# Swaps in a minibinder against an HxlR family regulator

The target is an HxlR family DNA-binding transcriptional regulator from Chitinophaga.

Target sequence: METATCTDKCRTVMPAAEDALYIIAGKWKVRIIIALASGDKRFNELQRTLTGISARVLSNELKDLELNGLVSRKTLDNGTVLYVRNAYADSLRNVMHELVQWGIGHKEKIRNREI

Starting binder: SREERRRRALMMFFEMAELAWRLADEGTEEGRREFEAALEIMRILGDGDPDEAERRYREVFLN

Here is the predicted structure of the unmutated complex.
């Protein structure tokens, strides 16, 4: 039993886990990242892809994603602004994959009365 | 119960996100309709209507 070591590790990683949950559990952030997976997009292209999002909400979500290094803005020579999914966003894909895999196995255990 | 419905909705949301992300990486024309459906189902779940999300899922994926 390494209670002191576990406690120190938990204190170190829990704020990071909270940041990850903030990003992946939001209504829009993951959807924005996924919408950008097929290519860089202008603001209005994103808004059309993400049916139901207001311009104000989209703007705020993009600012948050940019602050978190998941999305960047690129301004073309003609002044057009494109939003770009950064390669760092791919790390969230693995996190989401593992959440889904755990959930599938968990449902199966409940269905089979293993727990 | 209301909490069971919330949990089911959350799991469906992440399942659709995983699918949409995989389909976006593949980039095939066959996957385009399913990609768009997955994004729509995520929207419906975000709007708090898991019954409609399930109906849409069945219409596209279990036909």
């Amino acid at each position: 039993m390494e209670t002191a070591t576990c406690t120190d590790k938990c204190r170190t990683v829990m704020p990071a886990a909270e940041d990850a949950l903030y990003i992946i559990a939001g209504k829009w952030k993951v959807r924005i990242i996924i919408a950008l997976a097929s290519g860089d997009k202008r603001f209005n292209e994103l808004q059309r892809t993400l049916t139901g999002i207001s311009a104000r909400v989209l703007s705020n979500e993009l600012k948050d994603l940019e602050l978190n290094g998941l999305v960047s803005r690129k301004t073309l020579d003609n002044g057009t602004v494109l939003y770009v999914r950064n390669a760092y966003a791919d790390s969230l894909r693995n996190v989401m994959h593992e959440l889904v895999q755990w959930g599938i196995g968990h449902k199966e255990k409940i269905r089979n009365r293993e727990i | 119960s209301r909490e069971e419905r919330r949990r089911r909705a959350l799991m469906m949301f992440f399942e659709m996100a995983e699918l949409a992300w995989r389909l976006a990486d593949e980039g095939t024309e066959e996957g385009r309709r399913e990609f768009e459906a997955a994004l729509e189902i995520m929207r419906i779940l975000g709007d708090g209507d898991p019954d409609e999300a399930e109906r849409r899922y069945r219409e596209v994926f279990l036909n």

All structures and binding effects here are computed estimates, untested by experiment.

## Round 1: Phe35Met and Glu40Arg

Problem. The starting binder has no reliable placement, so the contacts of Phe35 and Glu40, in its second helix, are unknown. Do Phe35Met and Glu40Arg tighten or loosen the modelled complex?

Solution. They tighten it greatly in the model, and this variant becomes the incumbent. Met35 rests against target Ile34, while Arg40 grazes target Thr51. Flexible methionine may fit that hydrophobic surface better, but neither swap can be credited alone.

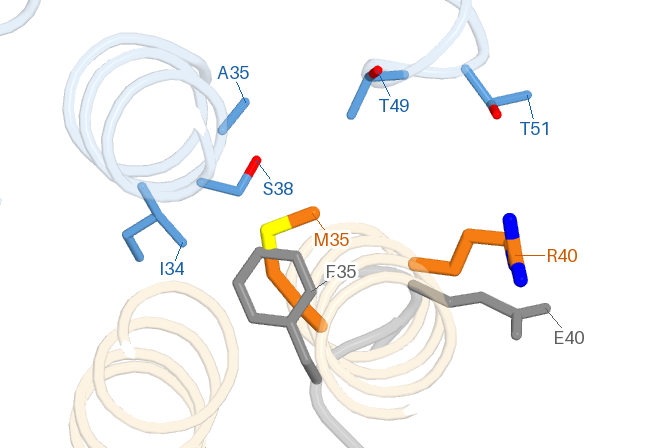
Phe35Met and Glu40Arg near target Ile34 and Thr51, with old side chains gray, new ones orange and target residues blue. Here and below, any dashes link polar atoms that lie close in one sampled model; a bond that most other predictions lack is treated as absent in the text.

## Round 2: Asp25Glu

Problem. Binder Asp25, in helix 1, forms a salt bridge with target Arg93. Would you keep Asp25Glu or drop it?

Solution. Keep it as the incumbent; predicted binding improves. Glu25 retains the bridge but approaches the target's similarly charged Asp90, so the contacts alone do not explain the gain.

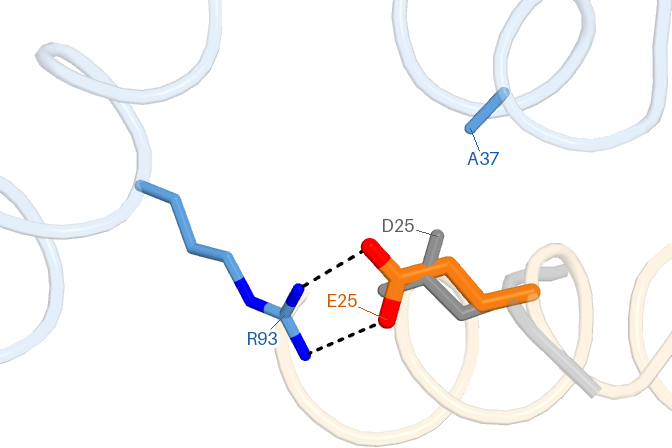
Asp25Glu beside target Ala37 and Arg93.

## Round 3: Trp21Lys and Ala24His

Problem. In helix 1, binder Trp21 covers target Ile33, Ile34, Ala37, Arg93 and Met96, and binder Ala24 meets target Ala37 and Ser38. Rate Trp21Lys with Ala24His.

Solution. Very harmful, the model predicts, so the incumbent stays. The binder loses its defined placement. Lysine probably suits the largely hydrophobic patch poorly, and histidine may crowd its neighbours.

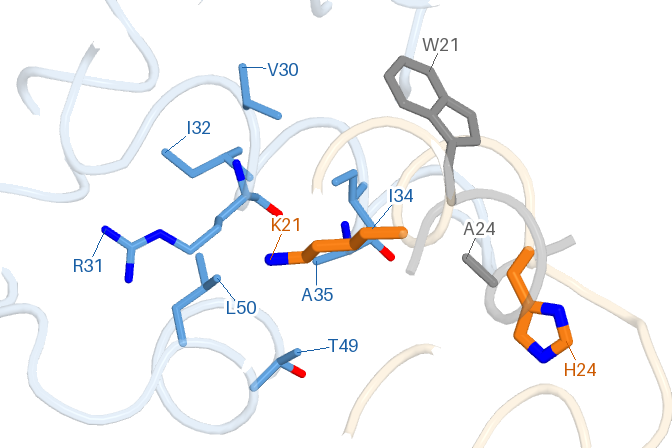
Trp21Lys and Ala24His overlaid on the earlier pose, with target Val30, Arg31 and Ile34.

## Round 4: Phe13His and Gly46Ala

Problem. Binder Phe13, in helix 1, brushes target Ile24 and Gly26; binder Gly46, in helix 2, has no steady contact. Your budget covers only improvements. Does Phe13His with Gly46Ala qualify?

Solution. It qualifies; predicted binding rises, and both swaps carry forward. His13 hydrogen-bonds to the backbone of target Ile24. Ala46 meets target Lys27, which gains a salt bridge with binder Asp47. Either site could supply the benefit.

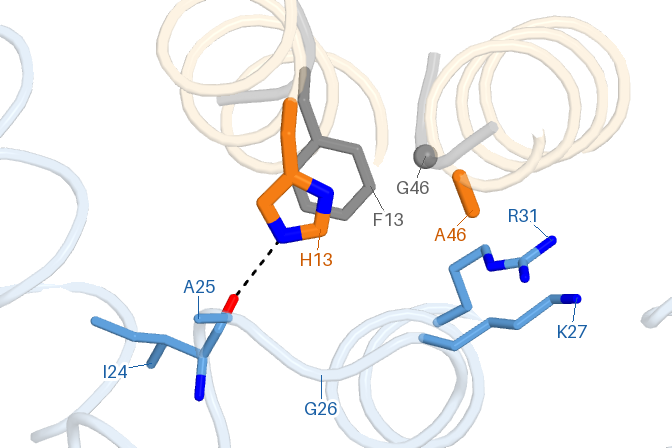
Phe13His and Gly46Ala near target Ile24, Gly26 and Lys27.

## Round 5: Glu25Ile

Problem. Binder Glu25 pairs with target Arg93, close to target Asp90. Does Glu25Ile tighten or loosen the modelled complex?

Solution. Neither; predicted binding is about the same, and the incumbent stays. Ile25 skims target Ala37 and Arg93, and binder Met35 gains contact with target Ser38. Losing the repulsion may offset losing the bridge.

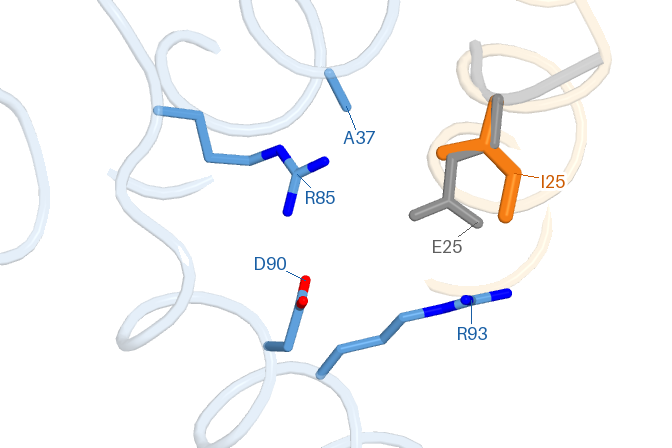
Glu25Ile near target Ala37, Asp90 and Arg93.

## Round 6: Arg22Glu and Ala24Val

Problem. In helix 1, binder Arg22 grazes target Arg93, and binder Ala24 sits against target Ala37 and Ser38. Would you keep Arg22Glu with Ala24Val?

Solution. Drop the pair; predicted binding suffers badly. Both positions retain their contacts, but binder Met42 loses target Ile34. Bulkier valine may wedge the surfaces apart, though the charge reversal could also contribute.

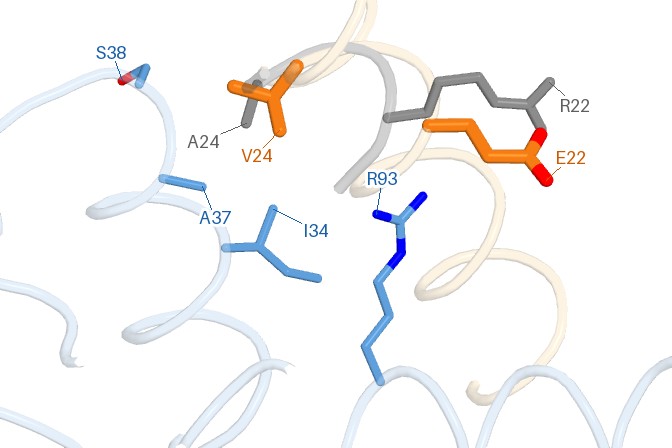
Arg22Glu and Ala24Val near target Ala37, Ser38 and Arg93.

## Round 7: Glu18Asp and Asp47Leu

Problem. Binder Glu18, in helix 1, lies against target His97 and hydrogen-bonds to it; binder Asp47, in helix 2, pairs with target Lys27. Rate Glu18Asp with Asp47Leu.

Solution. Most likely very harmful: the model no longer settles on a placement, and the pair is discarded. Shorter aspartate may fall short of the histidine, and leucine cannot form a salt bridge. Their effects cannot be separated.

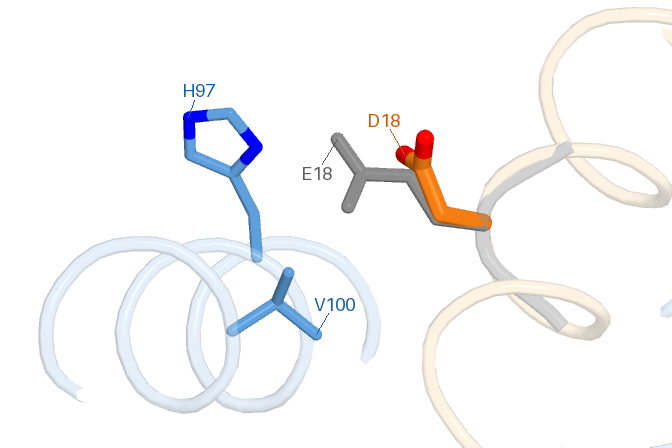
Glu18Asp overlaid on the earlier pose, near target His97 and Val100.

## Round 8: Leu39Ile

Problem. Binder Leu39, in helix 2, nestles against target Arg31 and Ile34. Does Leu39Ile merit a budget reserved for improvements?

Solution. No; predicted binding falls sharply, so leucine stays. Ile39 touches the same residues, leaving the loss unexplained by contacts. Branching nearer the backbone may fit poorly here.

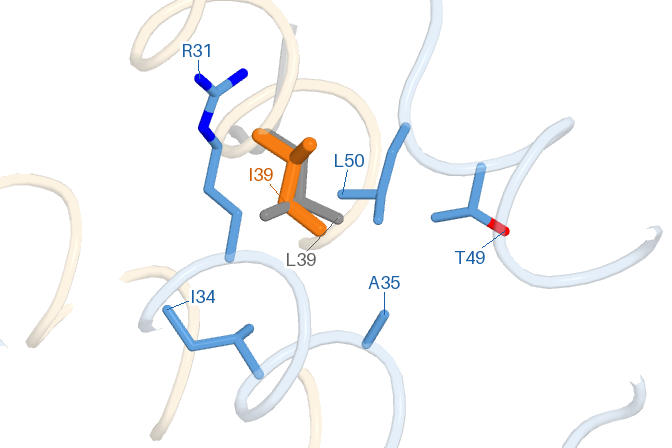
Leu39Ile beside target Arg31 and Ile34.

## Round 9: Ala17Met

Problem. Binder Ala17, in helix 1, contacts target Met96. Does Ala17Met tighten or loosen the modelled complex?

Solution. It loosens the modelled complex greatly and is dropped. No dependable binding arrangement remains, which suggests that this spot lacks room for a long side chain.

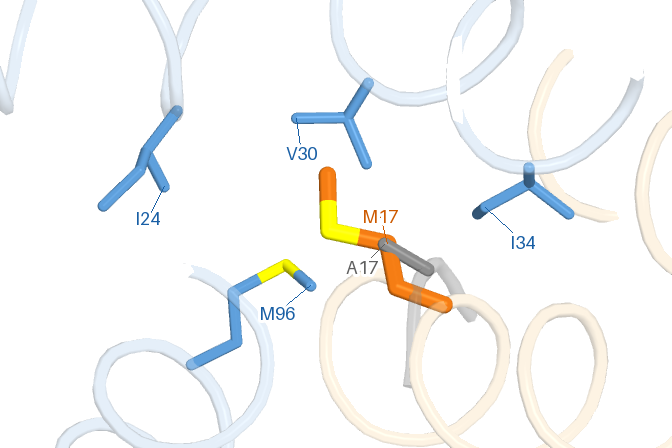
Ala17Met among target Ile24, Val30, Ile34 and Met96.

## Round 10: Glu25Thr

Problem. Binder Glu25 still bridges to target Arg93 near target Asp90. Would you keep Glu25Thr or drop it?

Solution. Either way; predicted binding hardly shifts, and the incumbent stays. Thr25 lightly touches target Ala37 and Arg93. Binder Arg43 now meets target Trp28 and nears the target's positive Lys27 and Arg31. Again, the bridge appears dispensable.

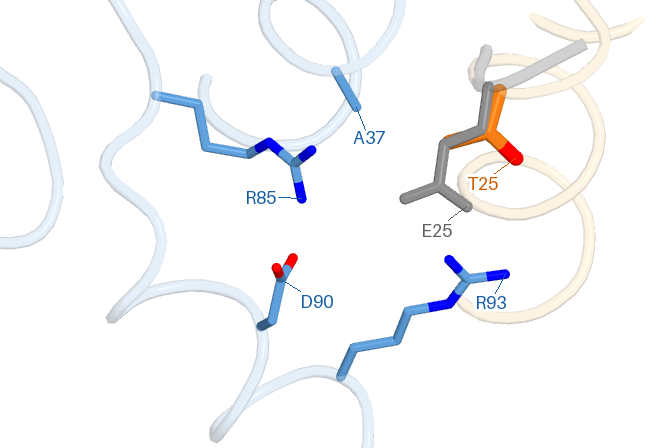
Glu25Thr near target Ala37, Asp90 and Arg93.

## Round 11: Met35Trp

Problem. Binder Met35 leans on target Ile34. Rate Met35Trp as a change to binding.

Solution. Harmful, by prediction, so methionine stays. Trp35 reaches target Ala35, Ser38 and Thr49 but leaves target Ile34. A rigid ring may be unable to follow methionine onto that hydrophobic side chain.

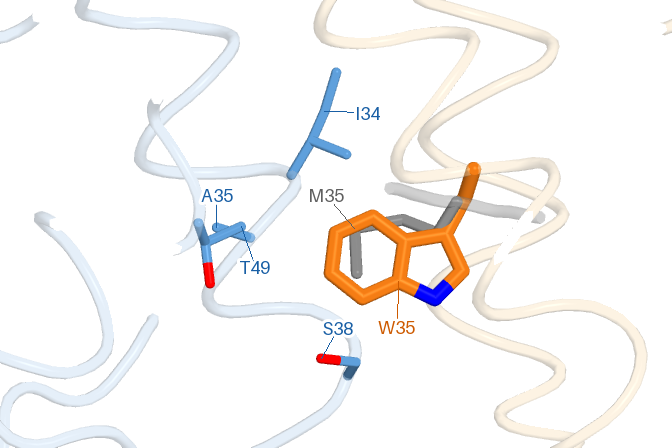
Met35Trp near target Ile34, Ala35, Ser38 and Thr49.

## Round 12: Asp47Pro

Problem. Binder Asp47 forms a salt bridge with target Lys27. If you can fund only improvements, does Asp47Pro qualify?

Solution. It doesn't; predicted binding drops steeply, and aspartate stays. The binder's placement becomes uncertain. Both variants lacking this aspartate fare badly, suggesting that its charge matters, although proline may also distort the helix.

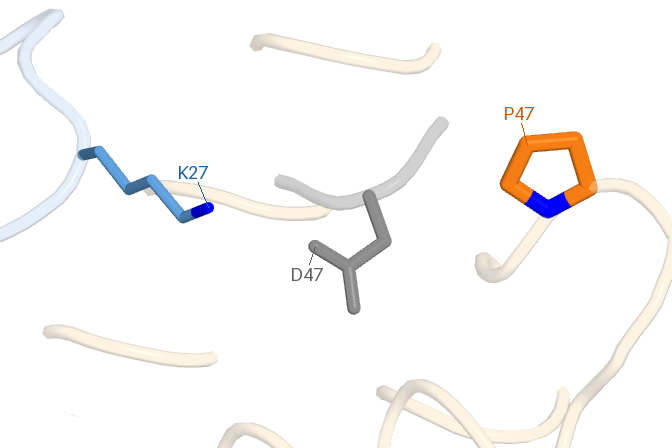
Asp47Pro overlaid on the earlier pose, beside target Lys27.

## Round 13: Arg43Gly

Problem. Binder Arg43, in helix 2, lies against target Arg31. Does Arg43Gly tighten or loosen the modelled complex?

Solution. It tightens the modelled complex, giving a new incumbent. Gly43 only grazes target Arg31, which now hydrogen-bonds with the backbone of binder Leu39. Binder Glu25 also sheds its close approach to target Asp90. Removing a long side chain may let the target's arginine settle.

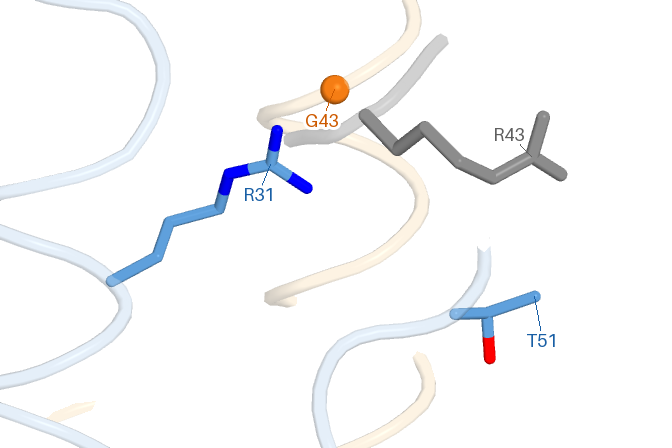
Arg43Gly near target Arg31 and Thr51.

## Round 14: Gly43Glu

Problem. Binder Gly43 makes only glancing contact with target Arg31. Would you keep Gly43Glu?

Solution. Drop it; predicted binding suffers, although Glu43 presses against target Arg31 and forms a salt bridge. Binder Trp21 trades target Ala37 for Ala89, and binder Glu25 again nears target Asp90. Space seems more valuable here than complementary charge.

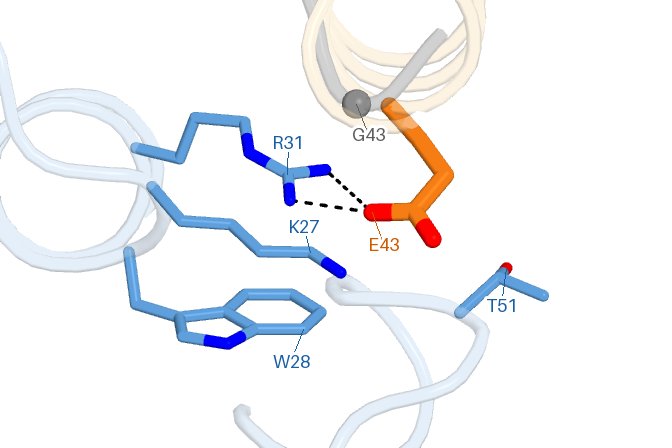
Gly43Glu near target Lys27, Trp28 and Arg31.

## Round 15: Phe14Val and Met42Gln

Problem. Binder Phe14, in helix 1, contacts target Ile24, Ala25, Met96 and Leu99; binder Met42, in helix 2, contacts target Arg31 and Ile34. Rate Phe14Val with Met42Gln.

Solution. Predicted to be very harmful, so both are dropped. Val14 merely brushes target Ile24, Met96 and Val100, and Gln42 retains only target Arg31. Binder His13 loses its hydrogen bond, and binder Trp21 and Ala24 lose target Ala37 and Ser38, respectively. Reduced hydrophobic contact at either swapped site is a plausible cause.

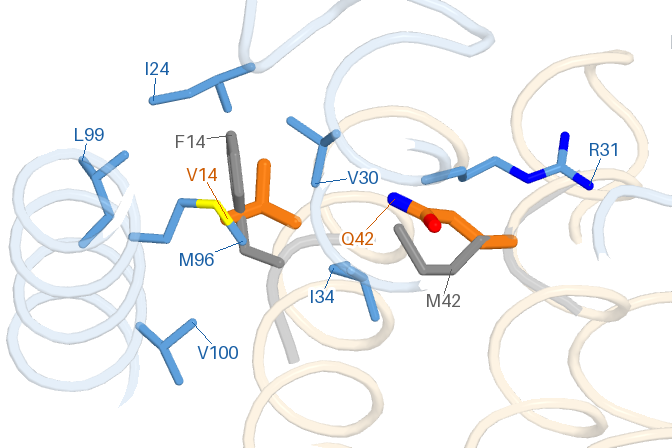
Phe14Val and Met42Gln near target Ile24, Arg31, Ile34 and Met96.

## Round 16: Trp21Ile

Problem. Binder Trp21 spans target Ile33, Ile34, Ala37, Arg93 and Met96. On an improvements-only budget, does Trp21Ile qualify?

Solution. It doesn't; predicted binding goes down, and tryptophan stays. Ile21 reaches only target Ile34 and Arg93. Although hydrophobic, it is probably too small to cover the patch.

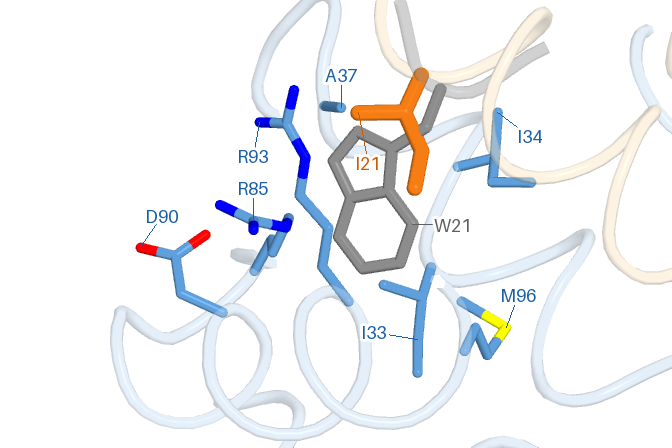
Trp21Ile near target Ile33, Ile34, Ala37, Arg93 and Met96.

## What the predictions favor

The best design carries Phe13His, Asp25Glu, Phe35Met, Glu40Arg, Arg43Gly and Gly46Ala. Its interface is confidently modelled, and its predicted binding is far better than the starting binder's.

Best sequence: SREERRRRALMMHFEMAELAWRLAEEGTEEGRREMEAALRIMGILADGDPDEAERRYREVFLN

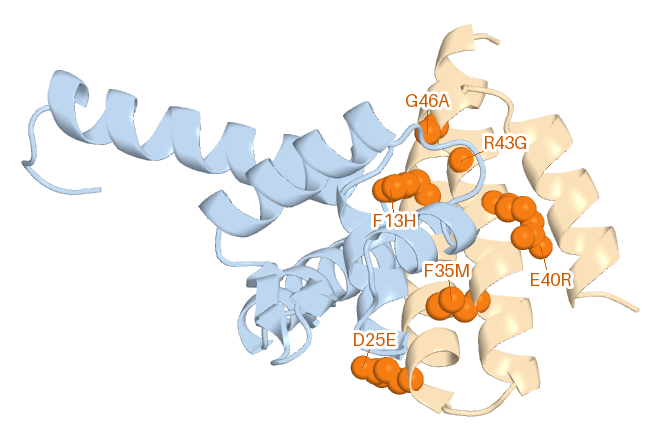
The final complex, with the target pale blue, the binder pale orange and side chains that differ from the start as orange spheres.

The predictions favor a hydrophobic core with large aromatics at binder positions 14 and 21, both reaching target Met96, and with binder Met35, Leu39 and Met42 gathered around target Ile34. Polar contacts accompany it: binder His13, Glu18 and Asp47 pair with the target's Ile24 backbone, His97 and Lys27, respectively. Support for binder positions 13, 14, 18 and 42 comes only from paired swaps.

Small residues are favored at binder positions 17 and 43, and possibly 24, while position 25 accepts glutamate, isoleucine or threonine about equally. The predictions argue against adding bulk at the small sites, shrinking the aromatics, placing tryptophan at 35 or isoleucine at 39, and giving up the aspartate that faces target Lys27.